# Mutating an antibody Fv against CutA

The target is the divalent-cation tolerance protein CutA from Alcaligenaceae.

Target sequence (residues cited without a prefix): MTQVTASEFAAVVILSTAPDLILAKRISHLLIEEGLASCVHIGQPSLSMFAWDGDVQGEQELPMTIKTSERVLDQAVARIVELHPYDVPEVIVLPVIAGYGPYLEWINATTKS

Starting Fv (heavy chain H: and light chain L:, each numbered sequentially): VH: QVQLLESGAVLARPGTSVKISCKASGFTDTNYIMHWVKQRPGQGLEWIGGNEPEFGYTMYDPKFQGRVTITADTSTSTVFMELSSLRSEDTAVYYCARDNGLGLYYWGQGTLVTVSS VL: DIQMTQSPSSLSASVGDRVTITCKASQDIKKALSWYQQKPEKAPKSLIYYADRLADGVPSRFSGSGSGTDYTLTISSLQPEDFATYYCLQLDGSSTTFGGGTKVEIK

Modelled complex:
Amino acid sequence: MTQVTASEFAAVVILSTAPDLILAKRISHLLIEEGLASCVHIGQPSLSMFAWDGDVQGEQELPMTIKTSERVLDQAVARIVELHPYDVPEVIVLPVIAGYGPYLEWINATTKS
Amino acid sequence: QVQLLESGAVLARPGTSVKISCKASGFTDTNYIMHWVKQRPGQGLEWIGGNEPEFGYTMYDPKFQGRVTITADTSTSTVFMELSSLRSEDTAVYYCARDNGLGLYYWGQGTLVTVSS
Amino acid sequence: DIQMTQSPSSLSASVGDRVTITCKASQDIKKALSWYQQKPEKAPKSLIYYADRLADGVPSRFSGSGSGTDYTLTISSLQPEDFATYYCLQLDGSSTTFGGGTKVEIK
């Protein structure tokens, strides 16, 4: 297990998706620029399958793994929802229970809006 | 210092294909999407599609789907647009433009394609 | 699809005039709108991106504003070099659309 250090605010991961790369890049750009995320990992297009209107449906989406901190979490979630074209976008928050200390410190330092 | 340099003007016959290029130089930031934009003589601007070469993601306006192919060569920092089954209404200037994440910030000089019977 | 209505299609103005150009989207575009200037036989030039951010090297007499569906480009005091055609662009992934353009001519 790599070094884990305490930080002023805990790191969190937000899982979200975008319908295309133009939007994924815009959301990522604005979150990072505004200090609401340290890093966004944009994955290759993948299939989302879900229940809708009585059927199982599928859509191609780009996954976004958003690294941020508790300090700005409420603002980050609100900003993603504001920028997202869907009425109910996927926004799920996961705690970071451990990590490499310098990386966790960097997340805390870059999310001080 | 940054530049988008497009290939030279093309004269083509109807029913043939054309492939034009856009070479990027002087950029030091992360790769963004390279877009293609059409402008017919005396007309407005029309978005064709875009490509992110390192990610390998391409998208097209539905009006061009099936006739346009956008590709890239990352080793030469060059993006290509190929338009097939040429018609007279394809006579236009074709611009490449590189986004900055929020808009089409950098533009090439344009490539004139003339389709003449 | 998102439709962009740009108005007016043309206008005549004198040097020193305040000029406003509008773009209206058929739905909320979340400030994903940019403005371009194009002179005859030249490539477009970026003026404003993300609704209200001035591109590098663009004079401060240019400004952008708006949110939701309604966006405005303003030239506070028109200069001789500002006679050109102006376009808005909505850059929103699945539906990327230019406005129809506004030709600004000398009166």

Every structure and every effect on binding described here comes from computation, not experiment.

## H:I33V + H:N100Y + L:Y50F

This variant scores far below the starting design, which remains the baseline. H:I33 packs against L21, I22 and K25 on a target helix, whereas the shorter valine only grazes K25. Phenylalanine at L:50 keeps the L30 contact and adds packing on R79 and L83, but lacks the hydroxyl that hydrogen-bonds to R79. These losses may outweigh the new contact between H:Y100 and H29.

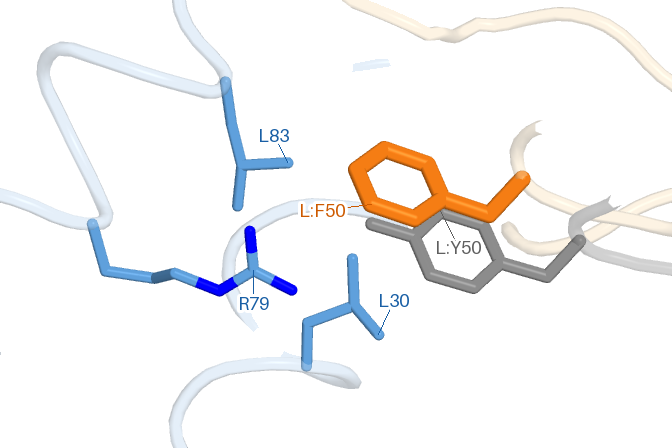
L:Y50F near L30, R79 and L83, with the old side chain gray, the new one orange and target residues blue. Only one of the repeated predictions is pictured each time, with dashes for its possible hydrogen bonds; the text counts only contacts that most of the models share.

## H:N31R + H:Y32W + H:Y57F + L:L91F

Predicted binding is much weaker. In CDR-H2, H:Y57 lies against D20, L21, P45 and L62, while phenylalanine reaches only L21 and I22. Backbone hydrogen bonds from H:31 to K25 and from L:91 to R26 also disappear. H:W32 stays as peripheral as the tyrosine it replaces, so the larger ring appears to offer little in return.

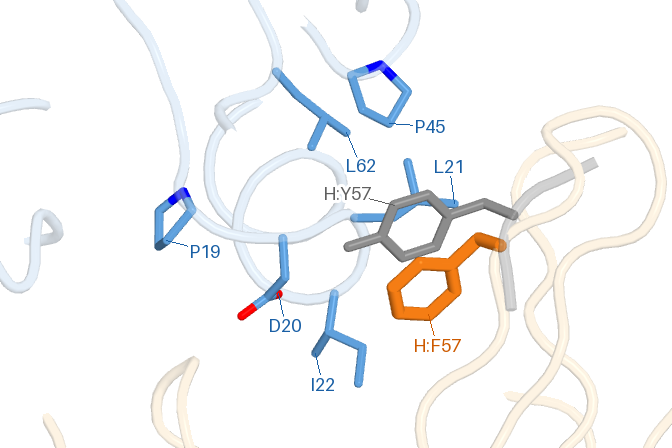
H:Y57F with D20, L21, I22, P45 and L62.

## H:F55M + L:L91D + L:G93Y

Predicted affinity is essentially unchanged, so the baseline stays. Methionine at H:55 retains the L21 contact and a backbone hydrogen bond to Q44, but gives up the ring's packing on I42, G43, Q44 and L62. In CDR-L3, L:D91 trades I22 packing for a salt bridge with R26, and L:Y93 reaches P19, L23 and P85, a nonpolar patch that glycine leaves uncovered. Gains and losses may cancel.

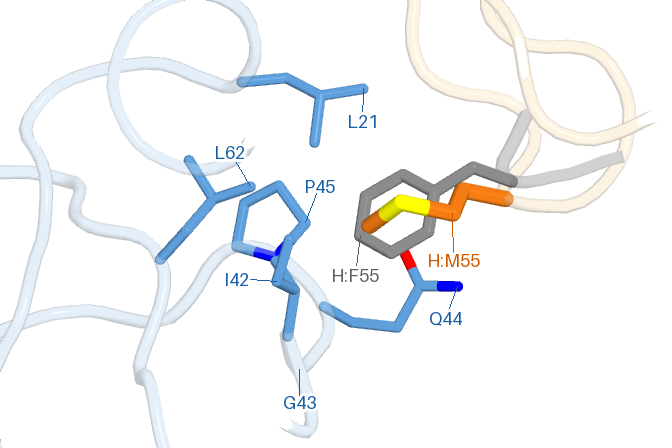
H:F55M with L21, I42, G43, Q44 and L62.

## H:N31K + H:Y32R + L:R53G + L:S94L

These mutations are predicted to destabilize the complex severely. The model cannot place the variant reliably, so its contacts are unknown. In the baseline, H:31 and H:32 sit beside K25, where added positive charges could be repelled, and L:R53 forms a salt bridge with E33 that glycine cannot make. Both explanations are tentative.

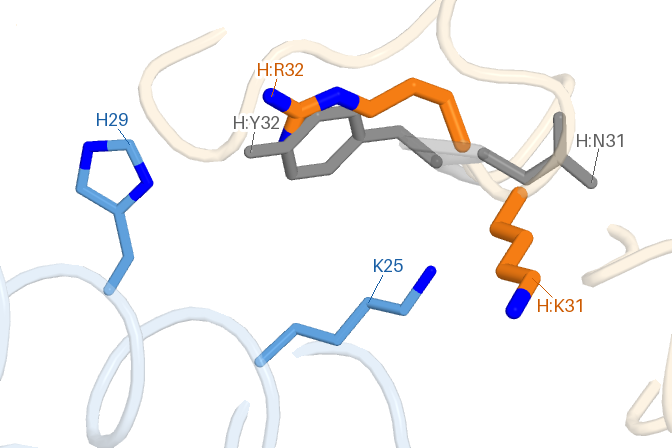
H:N31K + H:Y32R near K25 and H29, with the variant overlaid on the baseline pose.

## H:Y32W + H:Y57L + L:D92W

The variant falls far below the baseline in score. Leucine at H:57 keeps L21 but loses D20, P45 and L62, suggesting that it is too small to span this surface. L:W92 gains packing on P85, while its neighbor L:L91 loses I22. H:W32 again only brushes K25.

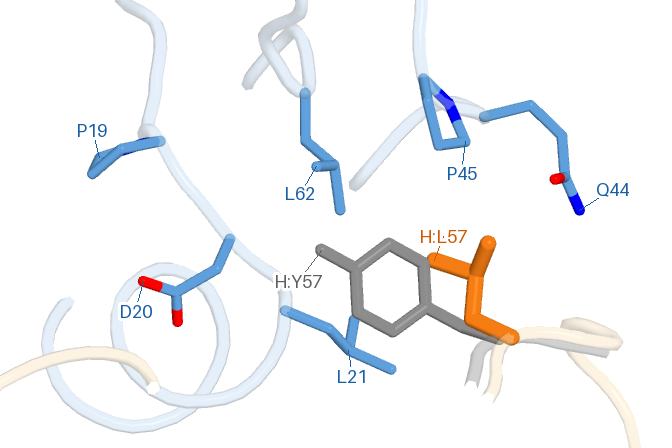
H:Y57L with D20, L21, P45 and L62.

## H:Y32D + H:I33L + H:M59K + H:L102S

Predicted affinity is lower. H:L102 in CDR-H3 rests on R26, H29 and L30, but serine retains only H29. H:L33 loses L21, and H:K59 exchanges I22 packing for a salt bridge with D20. H:Y57 also hydrogen-bonds to D20 while losing P45 and L62. The new polar interactions apparently do not repay the lost nonpolar contact.

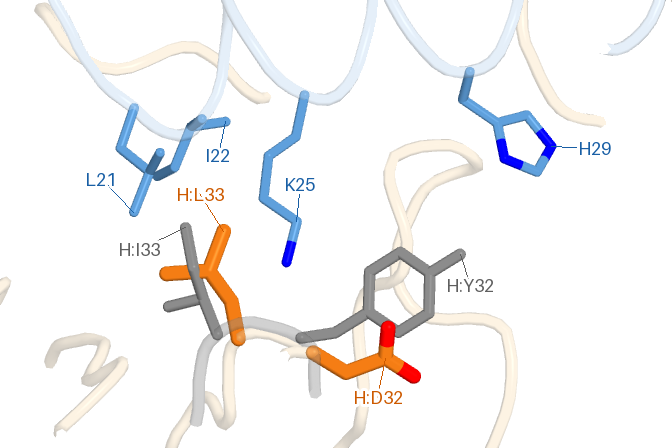
H:I33L + H:Y32D with L21, I22, K25 and H29.

## H:F55Y + H:Y57I + H:N100T + H:G101Y

This combination is predicted to destabilize the complex considerably. H:Y55 hydrogen-bonds to the I42 backbone, but loses G43, L62 and the bond to Q44. H:I57 keeps L21 and P45 without reaching D20 or L62, so neither residue now covers L62. H:Y101 packs on K25 as H:I33 loses that contact, and H:T100 makes no lasting contact. Thinner packing by CDR-H2 is a plausible cause.

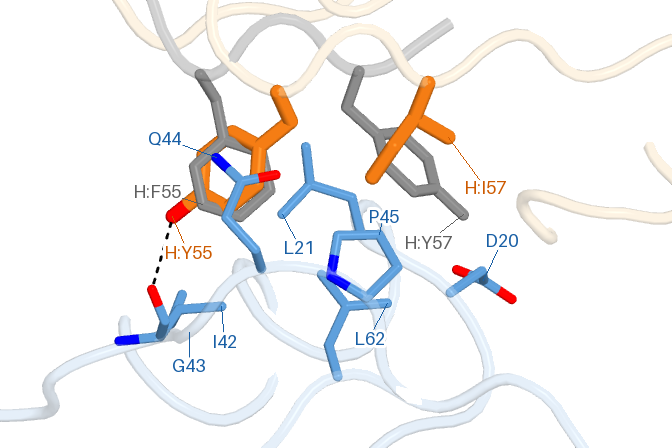
H:F55Y + H:Y57I with D20, L21, I42, Q44, P45 and L62.

## H:F55R + H:N100Q + L:Y50D + L:G93S

The variant scores below the baseline. H:R55 hydrogen-bonds to the backbone of I42 and G43 but packs only on L21. L:D50 forms a salt bridge with R26 in place of tyrosine's contacts with L30 and R79, while H:L102 and L:L91 lose their hold on R26. H:Q100 and L:S93 remain marginal. The new charge pair may come at the expense of its surroundings.

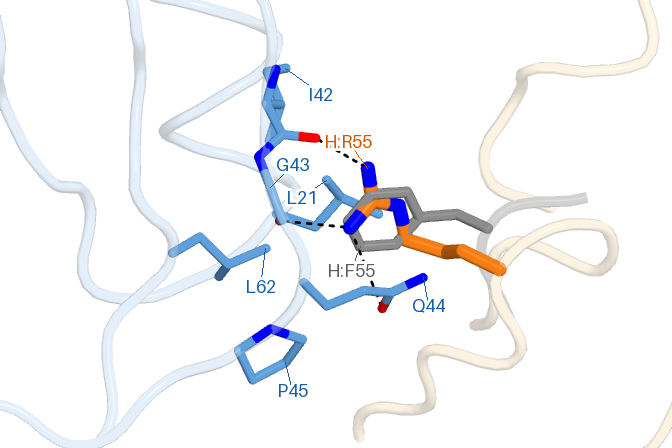
H:F55R with L21, I42, G43 and Q44.

## H:F55M + H:G101D + L:G93L + L:T96L

Predicted binding is stronger, and all four mutations enter the baseline. Where glycine hardly touches the target, H:D101 packs on K25 and H29, forming a salt bridge with the first and a hydrogen bond with the second. A short acidic side chain suits this pair of neighbors on the helix. L:L93 reaches P85, L:L96 only skims I22, and H:M55 holds L21 and Q44. The aspartate is an appealing explanation, although no variant tests it alone.

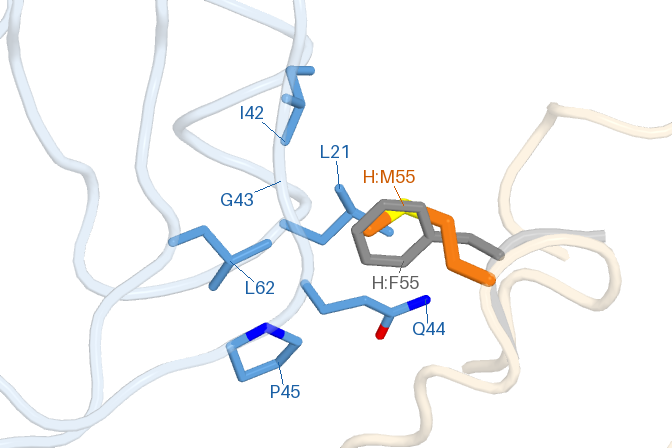
H:F55M with L21, I42, Q44 and L62.

## H:P53A + L:D92L + L:S95G

These mutations are predicted to stabilize the complex further and are carried forward. Neither H:53 nor L:95 makes steady target contact, before or after. L:L92 keeps a backbone hydrogen bond to R26 but gives up aspartate's salt bridge with it. Nearby, L:L93 adds P19, and H:Y57 gains packing on D20. The mutated residues' own contacts do not explain the improvement, which might come from altered loop shape.

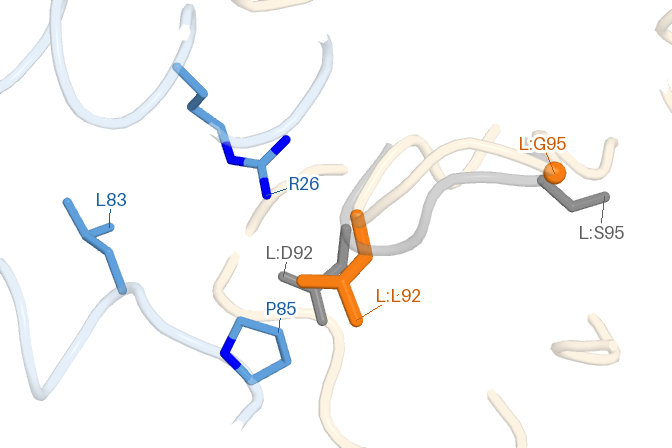
L:D92L + L:S95G with R26, L83 and P85.

## H:Y57R + H:L102Y + L:L93G

Predicted affinity drops below that of the updated baseline. H:R57 retains L21 and P45 but loses D20, L62 and a hydrogen bond to the L21 backbone. Glycine at L:93 removes the packing on P19, D20, L23 and P85. H:Y102 preserves leucine's contacts and adds a hydrogen bond to E33, so the other two mutations are the likelier culprits.

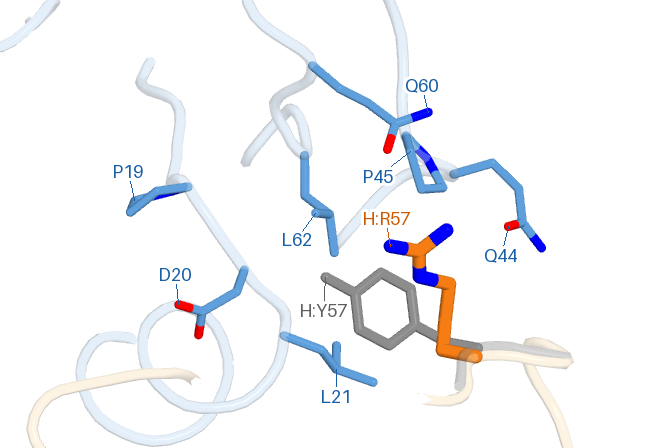
H:Y57R with D20, L21, P45 and L62.

## H:Y32S + H:D101S + H:L102D

Binding is predicted to be weaker. H:S101 still touches K25 and H29, but without the salt bridge or hydrogen bond. H:D102 hydrogen-bonds to H29 and abandons the packing on R26, H29 and L30, while H:S32 stays peripheral. Shifting the acid by one position thus seems to sacrifice both a charge pair and a hydrophobic contact.

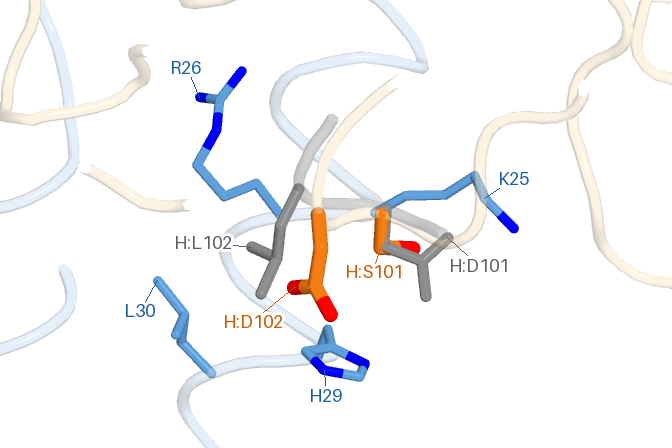
H:D101S + H:L102D with K25, R26, H29 and L30.

## H:E52D + H:M55L + L:L91D + L:L92F

The variant scores about level with the baseline, which is retained. H:D52 and L:D91 add salt bridges with K25 and R26, L:F92 adds packing on L23 and P85, and H:L55 behaves much like methionine. However, H:D101 loses its salt bridge and H:N31 its hydrogen bond, both with K25, and H:L102 slips off R26. The new partners may simply displace existing ones.

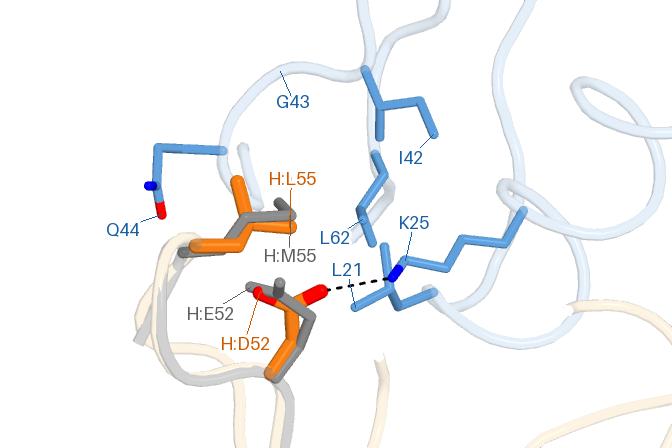
H:M55L + H:E52D with L21, K25 and Q44.

## H:I33E + H:M59V + L:L92W + L:L93V

This set is predicted to destabilize the complex. H:E33 forms a salt bridge with K25 but no longer packs on L21, and H:V59 falls short of I22. L:W92 reaches P85, while L:V93 loses leucine's broad contact with P19, D20, L23 and P85. Again, extra charge pairing appears insufficient to replace packing.

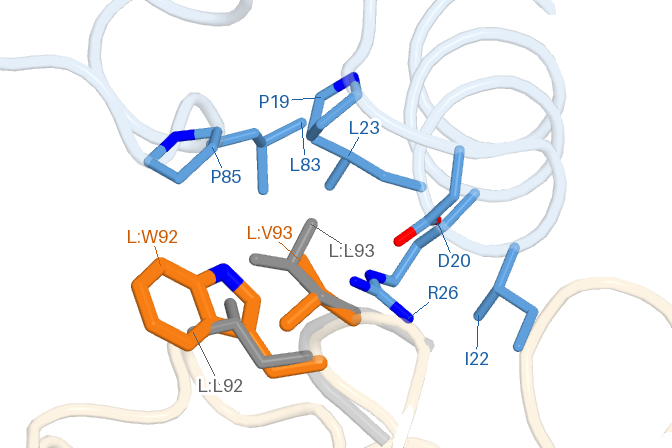
L:L92W + L:L93V with P19, D20, L23, R26 and P85.

## H:I33A + H:H35Y + L:K30I + L:L91I

Predicted affinity barely moves, and the mutations are not kept. H:A33 loses packing on L21 and K25, though H:D99 gains a salt bridge with K25. L:I30 replaces a hydrogen bond to the E82 backbone with packing on L83 and P85. H:Y35 remains marginal and L:I91 keeps the backbone bond to R26. Either a small residue at H:33 is tolerable or the gains mask its cost.

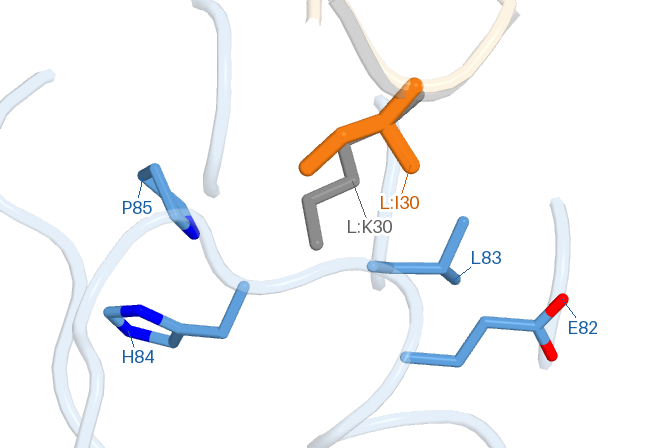
L:K30I with E82, L83 and P85.

## The resulting design and what CutA favors

The best design carries H:P53A + H:F55M + H:G101D + L:D92L + L:G93L + L:S95G + L:T96L. It scores far above the starting Fv, and its interface is modelled with confidence.

Final sequence: VH: QVQLLESGAVLARPGTSVKISCKASGFTDTNYIMHWVKQRPGQGLEWIGGNEAEMGYTMYDPKFQGRVTITADTSTSTVFMELSSLRSEDTAVYYCARDNDLGLYYWGQGTLVTVSS VL: DIQMTQSPSSLSASVGDRVTITCKASQDIKKALSWYQQKPEKAPKSLIYYADRLADGVPSRFSGSGSGTDYTLTISSLQPEDFATYYCLQLLLSGLTFGGGTKVEIK

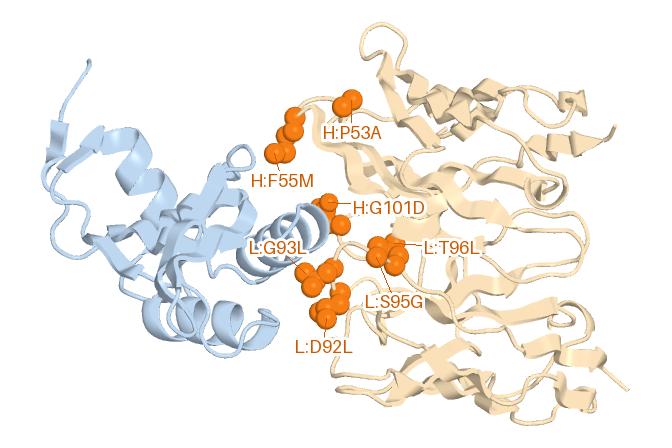
The final complex, with CutA pale blue, the Fv pale orange and side chains that differ from the start as orange spheres.

The predictions favor broad packing along the helix from L21 to E33, supported by a few well-placed polar groups. Because mutations always come in groups, preferences at individual positions are inferences.

On the heavy chain, they favor tyrosine at H:57 across D20, L21, P45 and L62, with methionine at H:59 on I22. Methionine or leucine at H:55 appears sufficient for L21. Isoleucine suits H:33, although alanine may be tolerated. CDR-H3 does best with aspartate at H:101 facing K25 and H29, followed by leucine at H:102 on R26, H29 and L30.

On the light chain, they favor tyrosine at L:50 for L30 and R79, arginine at L:53 for E33, and leucine at L:93 over P19, L23 and P85. L:91 and L:92 bond to R26 through the backbone, which may explain why several side chains fit there.

The predictions argue against replacing H:Y57, shrinking L:L93, putting small polar residues at H:102, or adding positive charge beside K25. They also give little support to salt bridges gained at the cost of existing packing.